# A minibinder against homoserine O-acetyltransferase

The target surface covered here, on homoserine O-acetyltransferase from Microcystis, comprised a helix, loop and strand at the start of the chain, together with several later helices. It mixed aromatic and aliphatic side chains with charged ones. All structures and binding effects described below were predicted by computation, and none was measured in a laboratory.

Target sequence: MQVLEWALLYPEKTRSIAVIAASGRHSAWCIALGEAQRGAIYADPHWQGGNYALDRPPSRGLSAARMMAMTTYRSHASFESRFGREYGEGGEFTIARYLEYQGRKLVERFDANAYITLSRAMDRHDVTRTGKSYESVLQSIQQPTAIVAIDSDLLYPPVEQEELAKYIPNSELFWLRSPHGHDAFLMDGDMEALNDLLVTFGNGWEMGNGRGLGMVG

Starting binder, 71 residues: GLEELVEAIRRQPGVTAVRARRLGDDPDGMVLLQVYWEPFDPEIPAVAALDFPDDLTPEEIEEFARLLVRQ

Co-folded model of the target and the binder:
């Protein structure tokens, strides 16, 4: 999303852009995921309507919100491959241990009010300006645009990138085939595949649109 | 250049790490950035990719870095 905003604000400073596993706005799907996470925080007895004491924050609610978020960062295949139905030493499923660990780590470094505020801001963020449609704004993007969809992404599903490719006039849709979902960005192999896709785009851009389209200024 | 951009991003509030990769050796080529920003999530980077002109002034580099991290 930040790359789209940069291209719209400073079109003369970018010759091409890549939009990777992202959308220009949160869909009803993303908003629903965020609302459920916020609901977990609200349900914590320490929530106090956001007026909790600093030494008694809604840690369980925040941990639960993080656990829900983490389920959208991977795919079914990734969870089955890494965790399956294995049990840890204490008799709990290893997937449950993983999520509890991730929840505790977030609680150690993040505030529940900040989580609420940030997730609401992401839901409300939209590349559109007052009085213009989403389609019209995307059609105004003139730079060569690589659009990369991750086939297993549950957070920003490929339909979101297909929509971008439909309306951005000088765009090309590429597929990153990965079992890791949105977490593909953390995997060295997926980042190498992403690099190869972007090099292919750059070569095609130079051949199809002419070299020397550098800065317009 | 790219090193100046990376340092400018590292100086922004809340940034804990930056990884950058330029595609090929083209100084005007696309840059893939992974920015670890604590208010967003210090363990999961924000990812951006765009052409980054080699001839930006220090002031333009700083403005770019602020815009990239402001959200």
């Amino acid at each position: 999303m930040q790359v789209l905003e940069w291209a719209l604000l400073y079109p003369e400073k970018t010759r091409s852009i890549a939009v990777i596993a992202a959308s220009g706005r949160h869909s009803a799907w993303c908003i629903a995921l965020g609302e459920a996470q916020r609901g977990a925080i609200y349900a914590d007895p320490h929530w106090q309507g956001g007026n909790y004491a600093l030494d008694r924050p809604p840690s369980r609610g925040l941990s639960a919100a993080r656990m829900m978020a983490m389920t959208t960062y991977r795919s079914h295949a990734s969870f089955e491959s890494r965790f399956g139905r294995e049990y840890g030493e204490g008799g709990e499923f290893t997937i449950a241990r993983y999520l509890e660990y991730q929840g505790r780590k977030l609680v150690e470094r993040f505030d529940a009010n900040a989580y609420i505020t940030l997730s609401r801001a992401m839901d409300r963020h939209d590349v559109t300006r007052t009085g213009k449609s989403y389609e019209s704004v995307l059609q105004s993007i003139q730079q060569p645009t690589a659009i990369v969809a991750i086939d297993s992404d549950l957070l920003y599903p490929p339909v979101e990138q297909e929509e971008l490719a439909k309306y951005i006039p000088n765009s090309e849709l590429f597929w990153l085939r990965s079992p890791h979902g949105h977490d593909a960005f953390l995997m060295d192999g997926d980042m190498e595949a992403l690099n190869d896709l972007l090099v292919t785009f750059g070569n095609g851009w130079e051949m199809g649109n002419g070299r020397g389209l550098g800065m317009v200024g | 250049g790219l090193e100046e951009l990376v340092e400018a991003i590292r100086r922004q509030p809340g940034v804990t790490a930056v990884r950058a990769r330029r595609l090929g050796d083209d100084p005007d080529g696309m840059v893939l950035l992974q920015v670890y920003w604590e208010p967003f999530d210090p363990e999961i980077p924000a990812v951006a990719a765009l052409d980054f002109p080699d001839d930006l002034t220090p002031e333009e580099i700083e403005e770019f870095a602020r815009l990239l991290v402001r959200q």

Each trial applied one or more swaps to the reference, meaning the best design up to that point.

## Trial 1

With L23R, L56Y and Q71K, all in binder loops, predicted affinity fell. Neither the starting design nor this variant could be placed reliably on the target, so no contacts explained the difference. The starting design remained the reference.

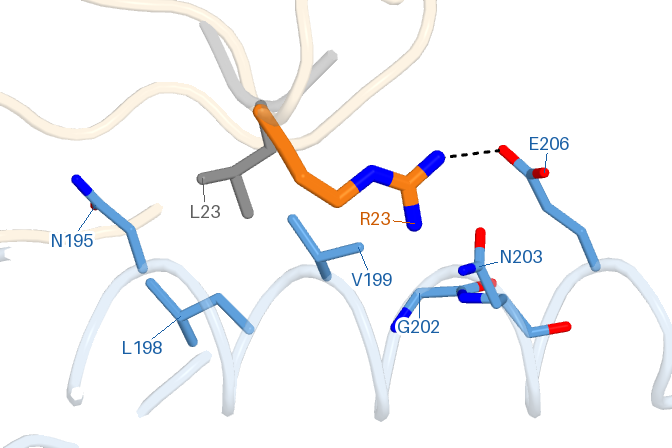
L23R, with the old side chain in gray, the new one in orange and target residues including Asn195, Leu198 and Val199 in blue. Throughout, dashed lines are the polar contacts of just the one model drawn; the text goes by what most predictions agree on, which may be fewer bonds.

## Trial 2

Q34E, in the binder's second strand, raised predicted affinity. The binder now took up a well-defined position, with its Glu34 against the target's Met191. The swap added negative charge with little change in size, though touching a methionine did not explain why that helped. Q34E was carried forward.

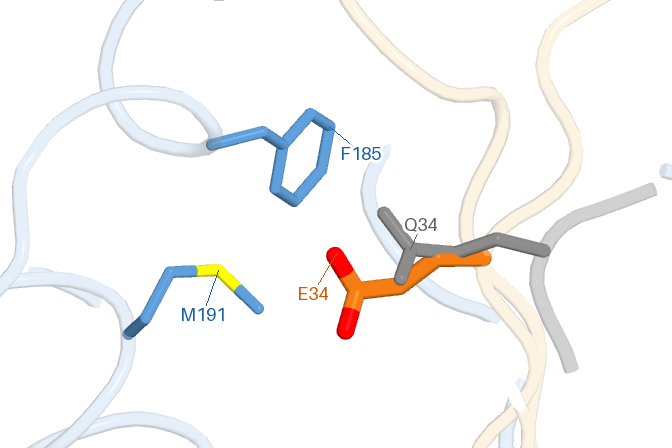
Q34E beside target Phe185 and Met191.

## Trial 3

The loop swaps G24V and M30Y were predicted to be strongly deleterious. In the reference, binder Gly24 grazed target Val199, and binder Met30 lay against target Ile17 and Phe201. The variant had no dependable placement and was dropped. Valine may have restricted the loop, or a rigid tyrosine ring may have fitted less well than flexible methionine.

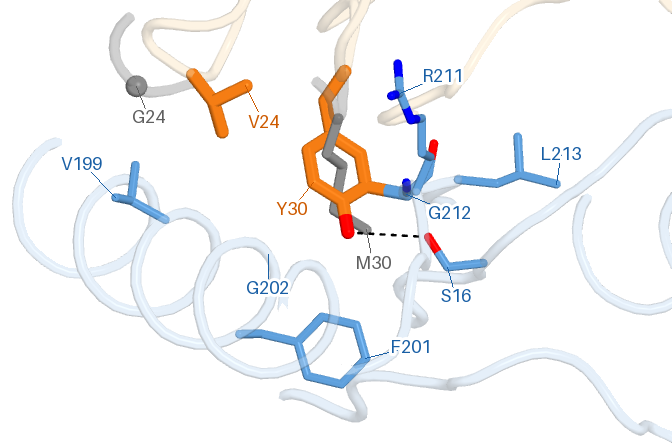
M30Y and G24V with target residues including Ser16, Val199 and Phe201.

## Trial 4

Combining E43A in a loop with E63K in the second helix lowered predicted affinity. Binder Glu43 had only brushed target Tyr98, Gln102 and Leu186, whereas binder Glu63 had rested on target Tyr10. The variant's position was uncertain, leaving open whether lost contacts or the shift toward positive charge mattered. Both glutamates stayed.

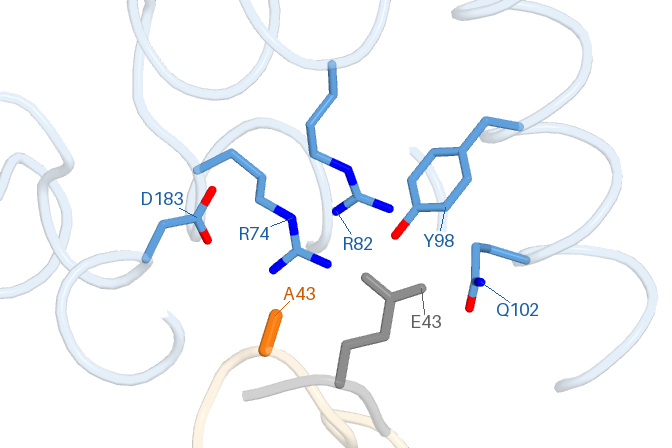
E43A, overlaid on the earlier design's pose, near target Arg74, Tyr98 and Gln102.

## Trial 5

A binder carrying A48M in the third strand and L56D in a loop was much less likely to bind, by the model. Binder Ala48 had lightly touched target Val3 and Ile20, and binder Leu56 had leaned on target Lys13. No convincing complex emerged, and neither swap was kept. Methionine may have crowded the strand, or aspartate may have removed useful nonpolar packing.

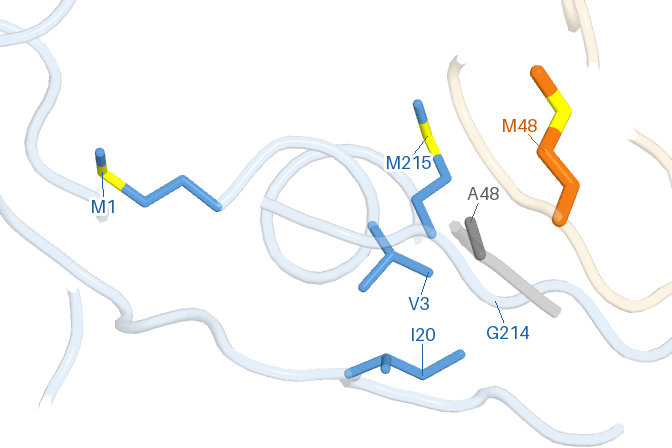
A48M among target residues including Met1, Val3 and Ile20.

## Trial 6

Predicted affinity fell sharply with E38V in a loop and F52D in the third strand. Neither original residue had touched the target consistently, so direct contacts did not explain why the variant lost its defined position. Replacing an aromatic ring with a charge might have disturbed the binder's own fold. The reference stood.

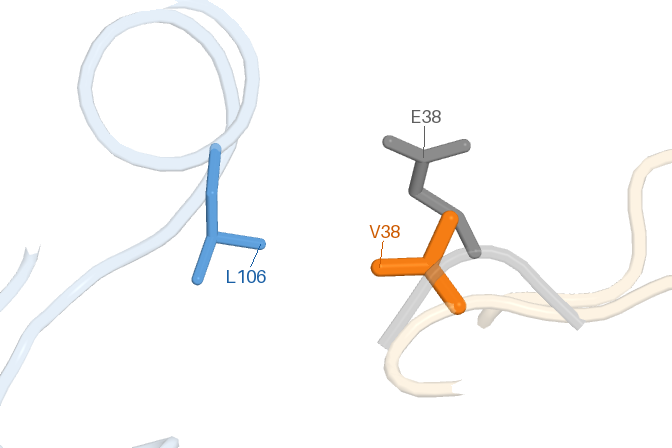
E38V, overlaid on the earlier design's pose, with target Leu106.

## Trial 7

P42K, F52Y and L56I were together predicted to be about neutral. In the binder's loops, Lys42 lost proline's faint contact with target Arg66, and Ile56 skimmed target Trp6 where leucine had met target Lys13. In the third strand, Tyr52 gained a backbone hydrogen bond to target Arg15, while binder Leu50 left target Thr14 and Ile17. Gains and losses may have cancelled, and the swaps were not adopted.

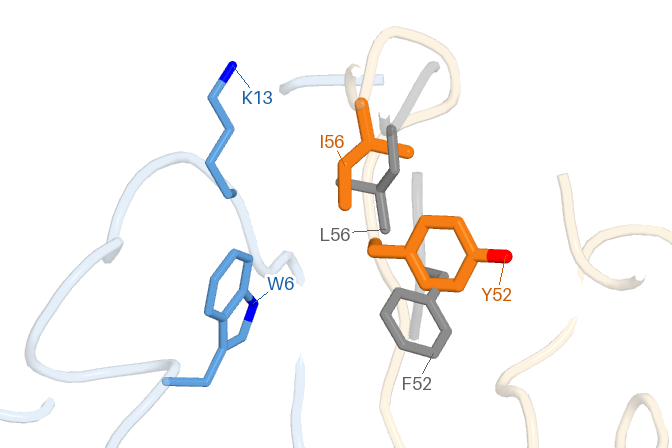
F52Y and L56I near target Trp6 and Lys13.

## Trial 8

With D41N in a loop and D51N in the third strand, the binder was predicted to bind much more tightly. Binder Asp51 had paired its backbone with target Arg15 and Ser16 and formed a salt bridge to that arginine, but it also sat close to target Glu206. Asparagine kept the backbone pairing without the charge, so relief of repulsion may have outweighed the lost bridge.

Binder Asn41 gave up light contacts with target Arg66, Met70 and Tyr73, yet its neighbors engaged. Binder Glu38 and Pro39 met target Phe110 and Tyr115, respectively, and the backbone of binder Phe40 hydrogen-bonded to target Tyr73. Neither swap could be credited alone, and both entered the reference.

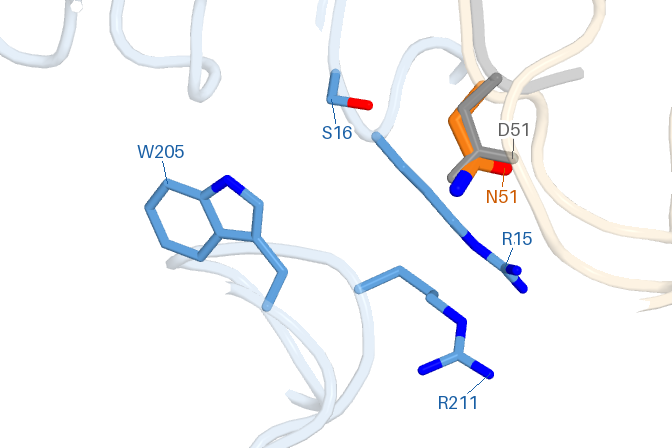
D51N with target Arg15, Ser16, Trp205 and Arg211.

## Trial 9

L32Y in the second strand and F40T in a loop gave much lower predicted affinity. Binder Phe40 had nestled among target Tyr115, Leu118, Ser119 and Met122. Threonine retained only the Met122 packing, although its backbone bonded to target Arg66 and Tyr73. Binder Tyr32 pressed on target Leu194 and Leu198, where leucine had made only glancing contacts, and binder Asn51 lost its backbone bond to target Arg15. Removing the ring from a largely hydrophobic patch was a plausible cause, but was not tested separately. Both swaps were discarded.

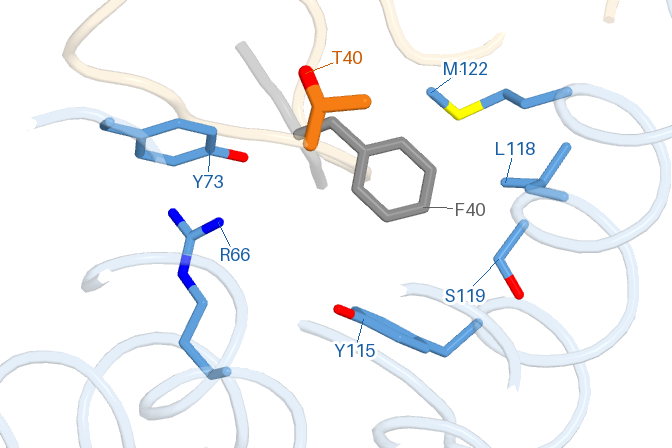
F40T with target residues including Tyr115, Leu118, Ser119 and Met122.

## Trial 10

R21Q, V35M and A46V, one in each binder strand, cut predicted affinity steeply. Position 21 still grazed target Asn195, and position 35 still had no lasting target contact. Val46 lost alanine's packing against target Met1, while binder Pro39 and Phe40 lost some of their contacts. The bulkier side chains at 35 and 46 may have displaced the loop between them. None of the swaps was retained.

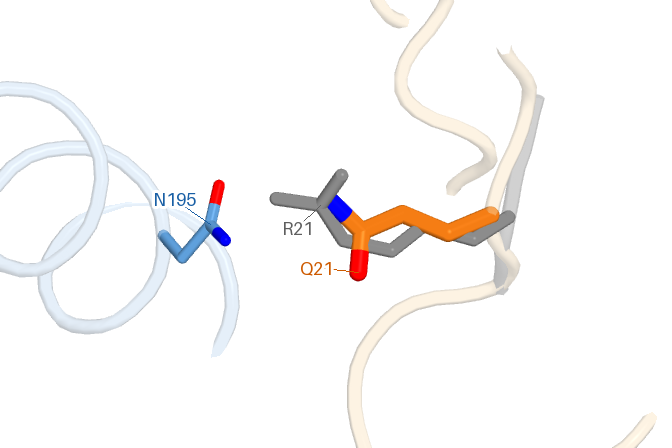
R21Q beside target Asn195.

## Trial 11

On its own, E60W in the second helix was predicted to be strongly deleterious. Binder Glu60 had formed a salt bridge with target Lys13. Tryptophan lay against target Trp6 and Lys13 but could not replace that charge pairing. The contacts gained by binder residues 38 to 40 in trial 8 also disappeared. The added aromatic packing apparently did not cover these losses, and the reference was unchanged.

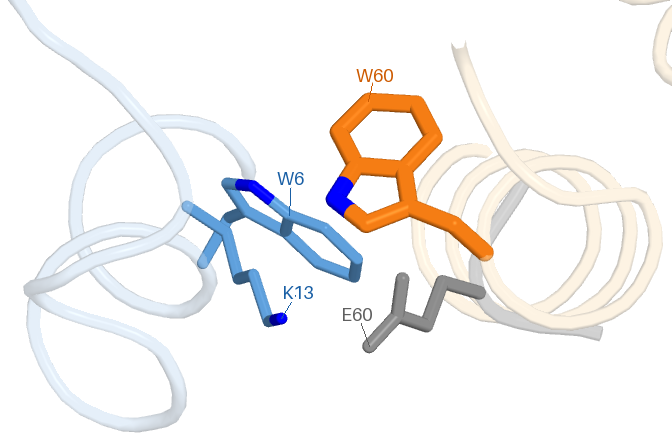
E60W with target Trp6 and Lys13.

## Trial 12

Predicted affinity was lower with F52L in the third strand and P53D in the following loop. Leu52 settled against target Trp6 and Thr14, where phenylalanine had touched the target only lightly. Asp53 kept proline's packing on target Lys13 and added a backbone-to-backbone hydrogen bond with it. Distant losses may have outweighed this: binder Glu38 left target Phe110, binder Val47 left target Ile20, and binder Glu43 lost a salt bridge to target Lys105. The pair was set aside.

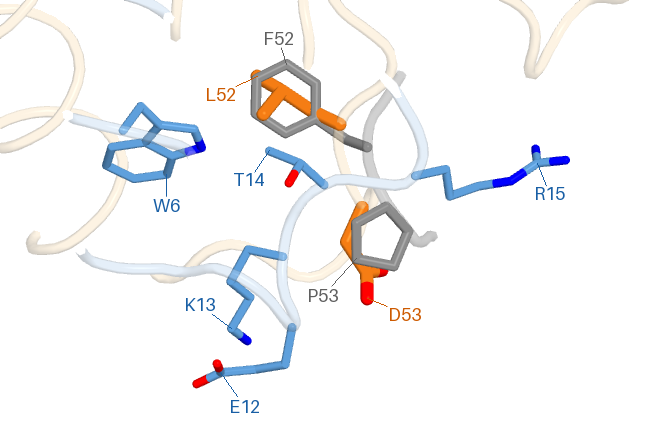
P53D and F52L with target residues including Trp6, Lys13 and Thr14.

## Trial 13

The loop swaps P53N and Q71R left predicted affinity about the same. Binder Asn53 hydrogen-bonded to the backbone of target Glu12 and Lys13, the latter through its own backbone. At the binder's end, Arg71 rested on target Met122, which glutamine had only brushed. Binder Leu5 and Leu50 gained contact with target Trp6 as binder Glu63 lost it. The added contacts brought no clear predicted benefit, and the reference stood.

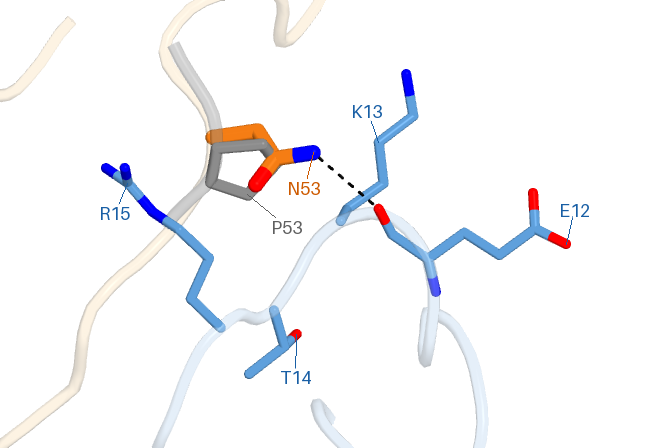
P53N alongside target Glu12, Lys13, Thr14 and Arg15.

## Trial 14

With E34R in the second strand and E60F and L68E in the second helix, the binder was predicted to bind far more weakly. The swaps reversed the charge beside target Met191, removed the salt bridge to target Lys13, and put a carboxylate where leucine had met target Met1. Any of these could have hurt, and the variant's placement was too uncertain to say more. All were dropped.

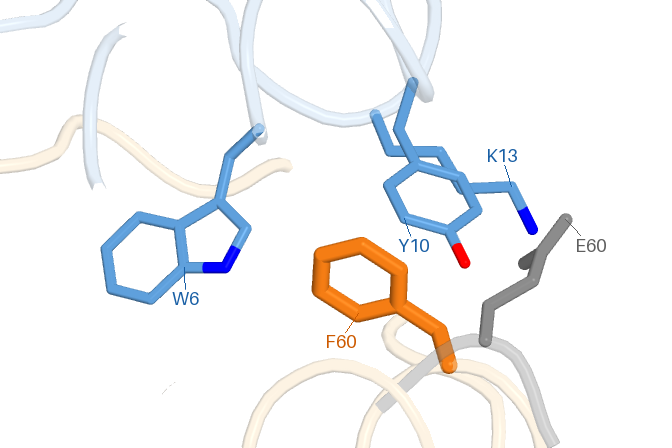
E60F near target Trp6, Tyr10 and Lys13.

## Trial 15

I44A in a loop, with V47A and N51I in the third strand, made binding much less likely, by the model. Binder Ile44 had contacted target Tyr73, Asp183, Phe185 and Leu186, and binder Val47 had contacted target Ile20 and Phe185. Alanines probably left this mostly nonpolar surface underfilled, while isoleucine may have suited the site beside target Arg15 poorly. No reliable arrangement was found, and the swaps were not kept.

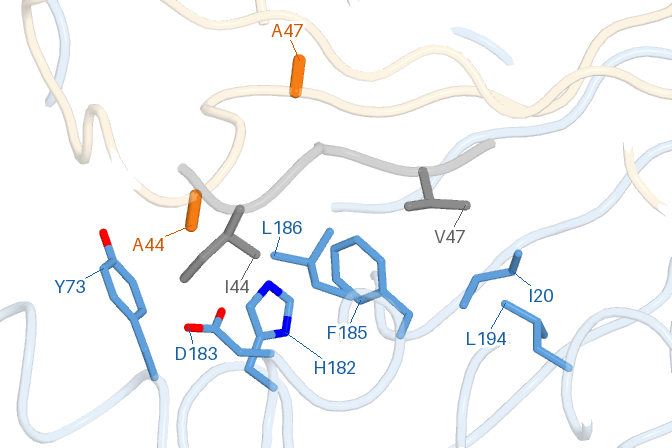
I44A and V47A with target residues including Ile20, Tyr73, Phe185 and Leu186.

## Trial 16

Predicted affinity fell when R21Q in the first strand was paired with L67E in the second helix. Position 21 kept its faint contact with target Asn195. Binder Leu67 had lain against target Trp6 and Leu9, whereas glutamate held only Leu9 and came close to target Glu5. Binder Glu60 and Glu63 also lost packing, although binder Leu68 gained a backbone bond to target Gln2. Charge repulsion and reduced hydrophobic contact were likely contributors. Neither swap was carried forward.

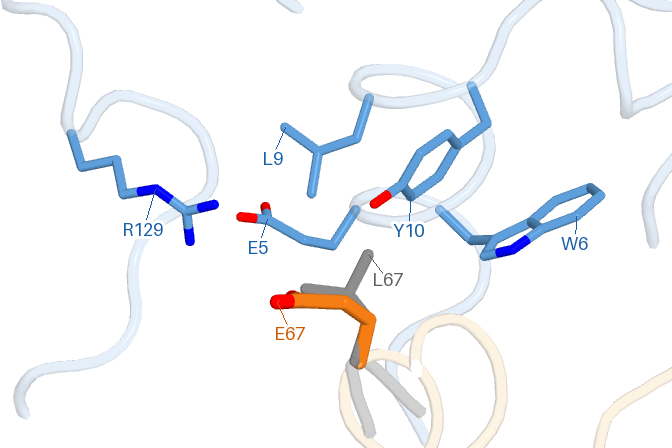
L67E with target residues including Glu5, Trp6 and Leu9.

## Trial 17

Together, the loop swaps W37N and P53A and the helix swap E60W raised predicted affinity. Position 37 had no persistent target contact before or after. Binder Ala53, which unlike proline has a backbone NH, paired with the backbone of target Lys13, extended its packing to target Thr14 and made a backbone hydrogen bond to target Arg15. Binder Trp60 traded the salt bridge for packing across target Trp6, Tyr10 and Lys13, and binder Phe52 also settled on that tryptophan. Meanwhile, binder Glu38 lost target Arg109 and Phe110, and binder Val47 lost target Ile20.

Since E60W alone had sharply lowered predicted affinity, its partners either accommodated it or outweighed its cost. All three swaps joined the reference.

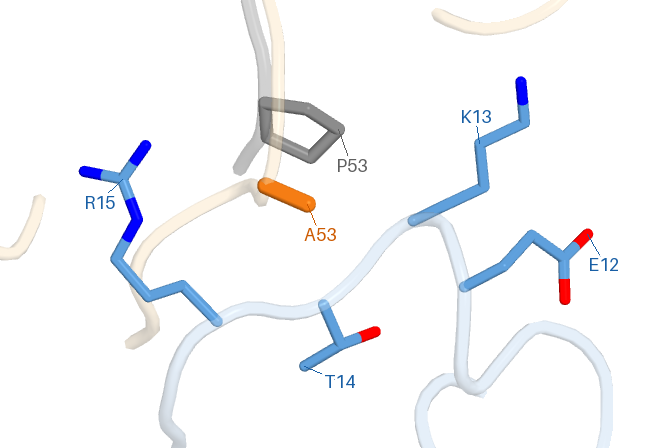
P53A alongside target Glu12, Lys13, Thr14 and Arg15.

## Trial 18

R70A, in the binder's terminal loop, was predicted to be roughly neutral. Arg70 had formed a salt bridge with target Glu5 while sitting near the like-charged target Arg129. Alanine removed both effects, which may have balanced, and kept the backbone hydrogen bond to target Gln2. Elsewhere, binder Glu38 regained target Arg109 and Phe110, and binder Met30 lost target Ser16. Arginine stayed.

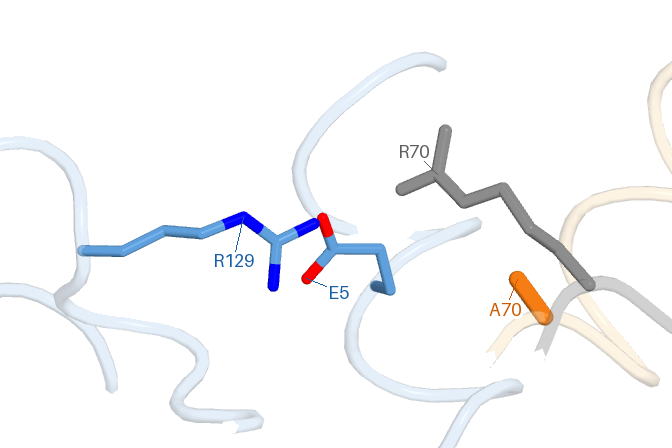
R70A with target Glu5 and Arg129.

## The final design

The best design came from trial 17 and carried Q34E, W37N, D41N, D51N, P53A and E60W. Its predicted affinity was far higher than that of the starting binder, and its interface was modelled with confidence.

Final sequence: GLEELVEAIRRQPGVTAVRARRLGDDPDGMVLLEVYNEPFNPEIPAVAALNFADDLTPEWIEEFARLLVRQ

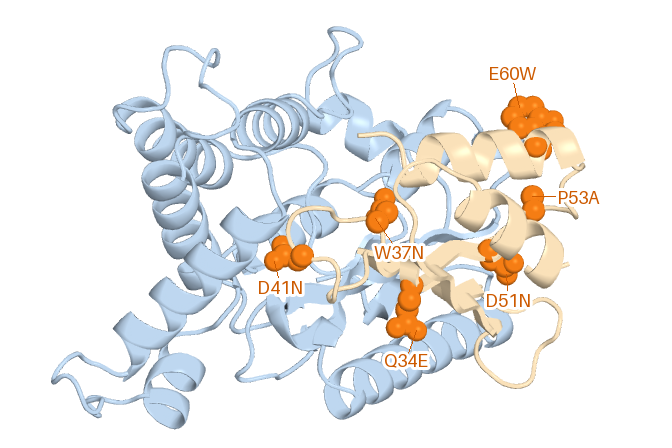
The whole final complex, with the target in pale blue, the binder in pale orange and side chains that differ from the start as orange spheres.

## What this target wants from a binder

The predictions favored backbone pairing along the target's early strand and adjoining loop: binder Ala49 with target Ala18, binder Asn51 with target Arg15 and Ser16, and binder Ala53 with target Lys13. A neutral polar residue at 51 and a small one at 53 appeared to suit this edge, although neither was tested alone. Every replacement for binder Pro53 gained the Lys13 bond, so that bond did not guarantee higher predicted affinity.

Hydrophobic side chains carried much of the remaining interface. The favored design placed aromatic Phe40 on the patch around target Tyr115 and Met122, branched Ile44 and Val47 on target Phe185, flexible Met30 on target Ile17 and Phe201, and Phe52, Phe64 and Leu67 around target Trp6. Among polar binder residues, Asn41 ended up hydrogen-bonded to target Arg66 and Tyr73, and Glu34 came from the only swap predicted to be beneficial in isolation.

The predictions disfavored combinations that shrank binder positions 40, 44 or 47, enlarged 24, 46 or 48, or put acids at the hydrophobic positions 52, 56, 67 or 68. They also argued against giving up the salt bridge from binder position 60 to target Lys13 without other changes, since tryptophan there was favored only alongside W37N and P53A.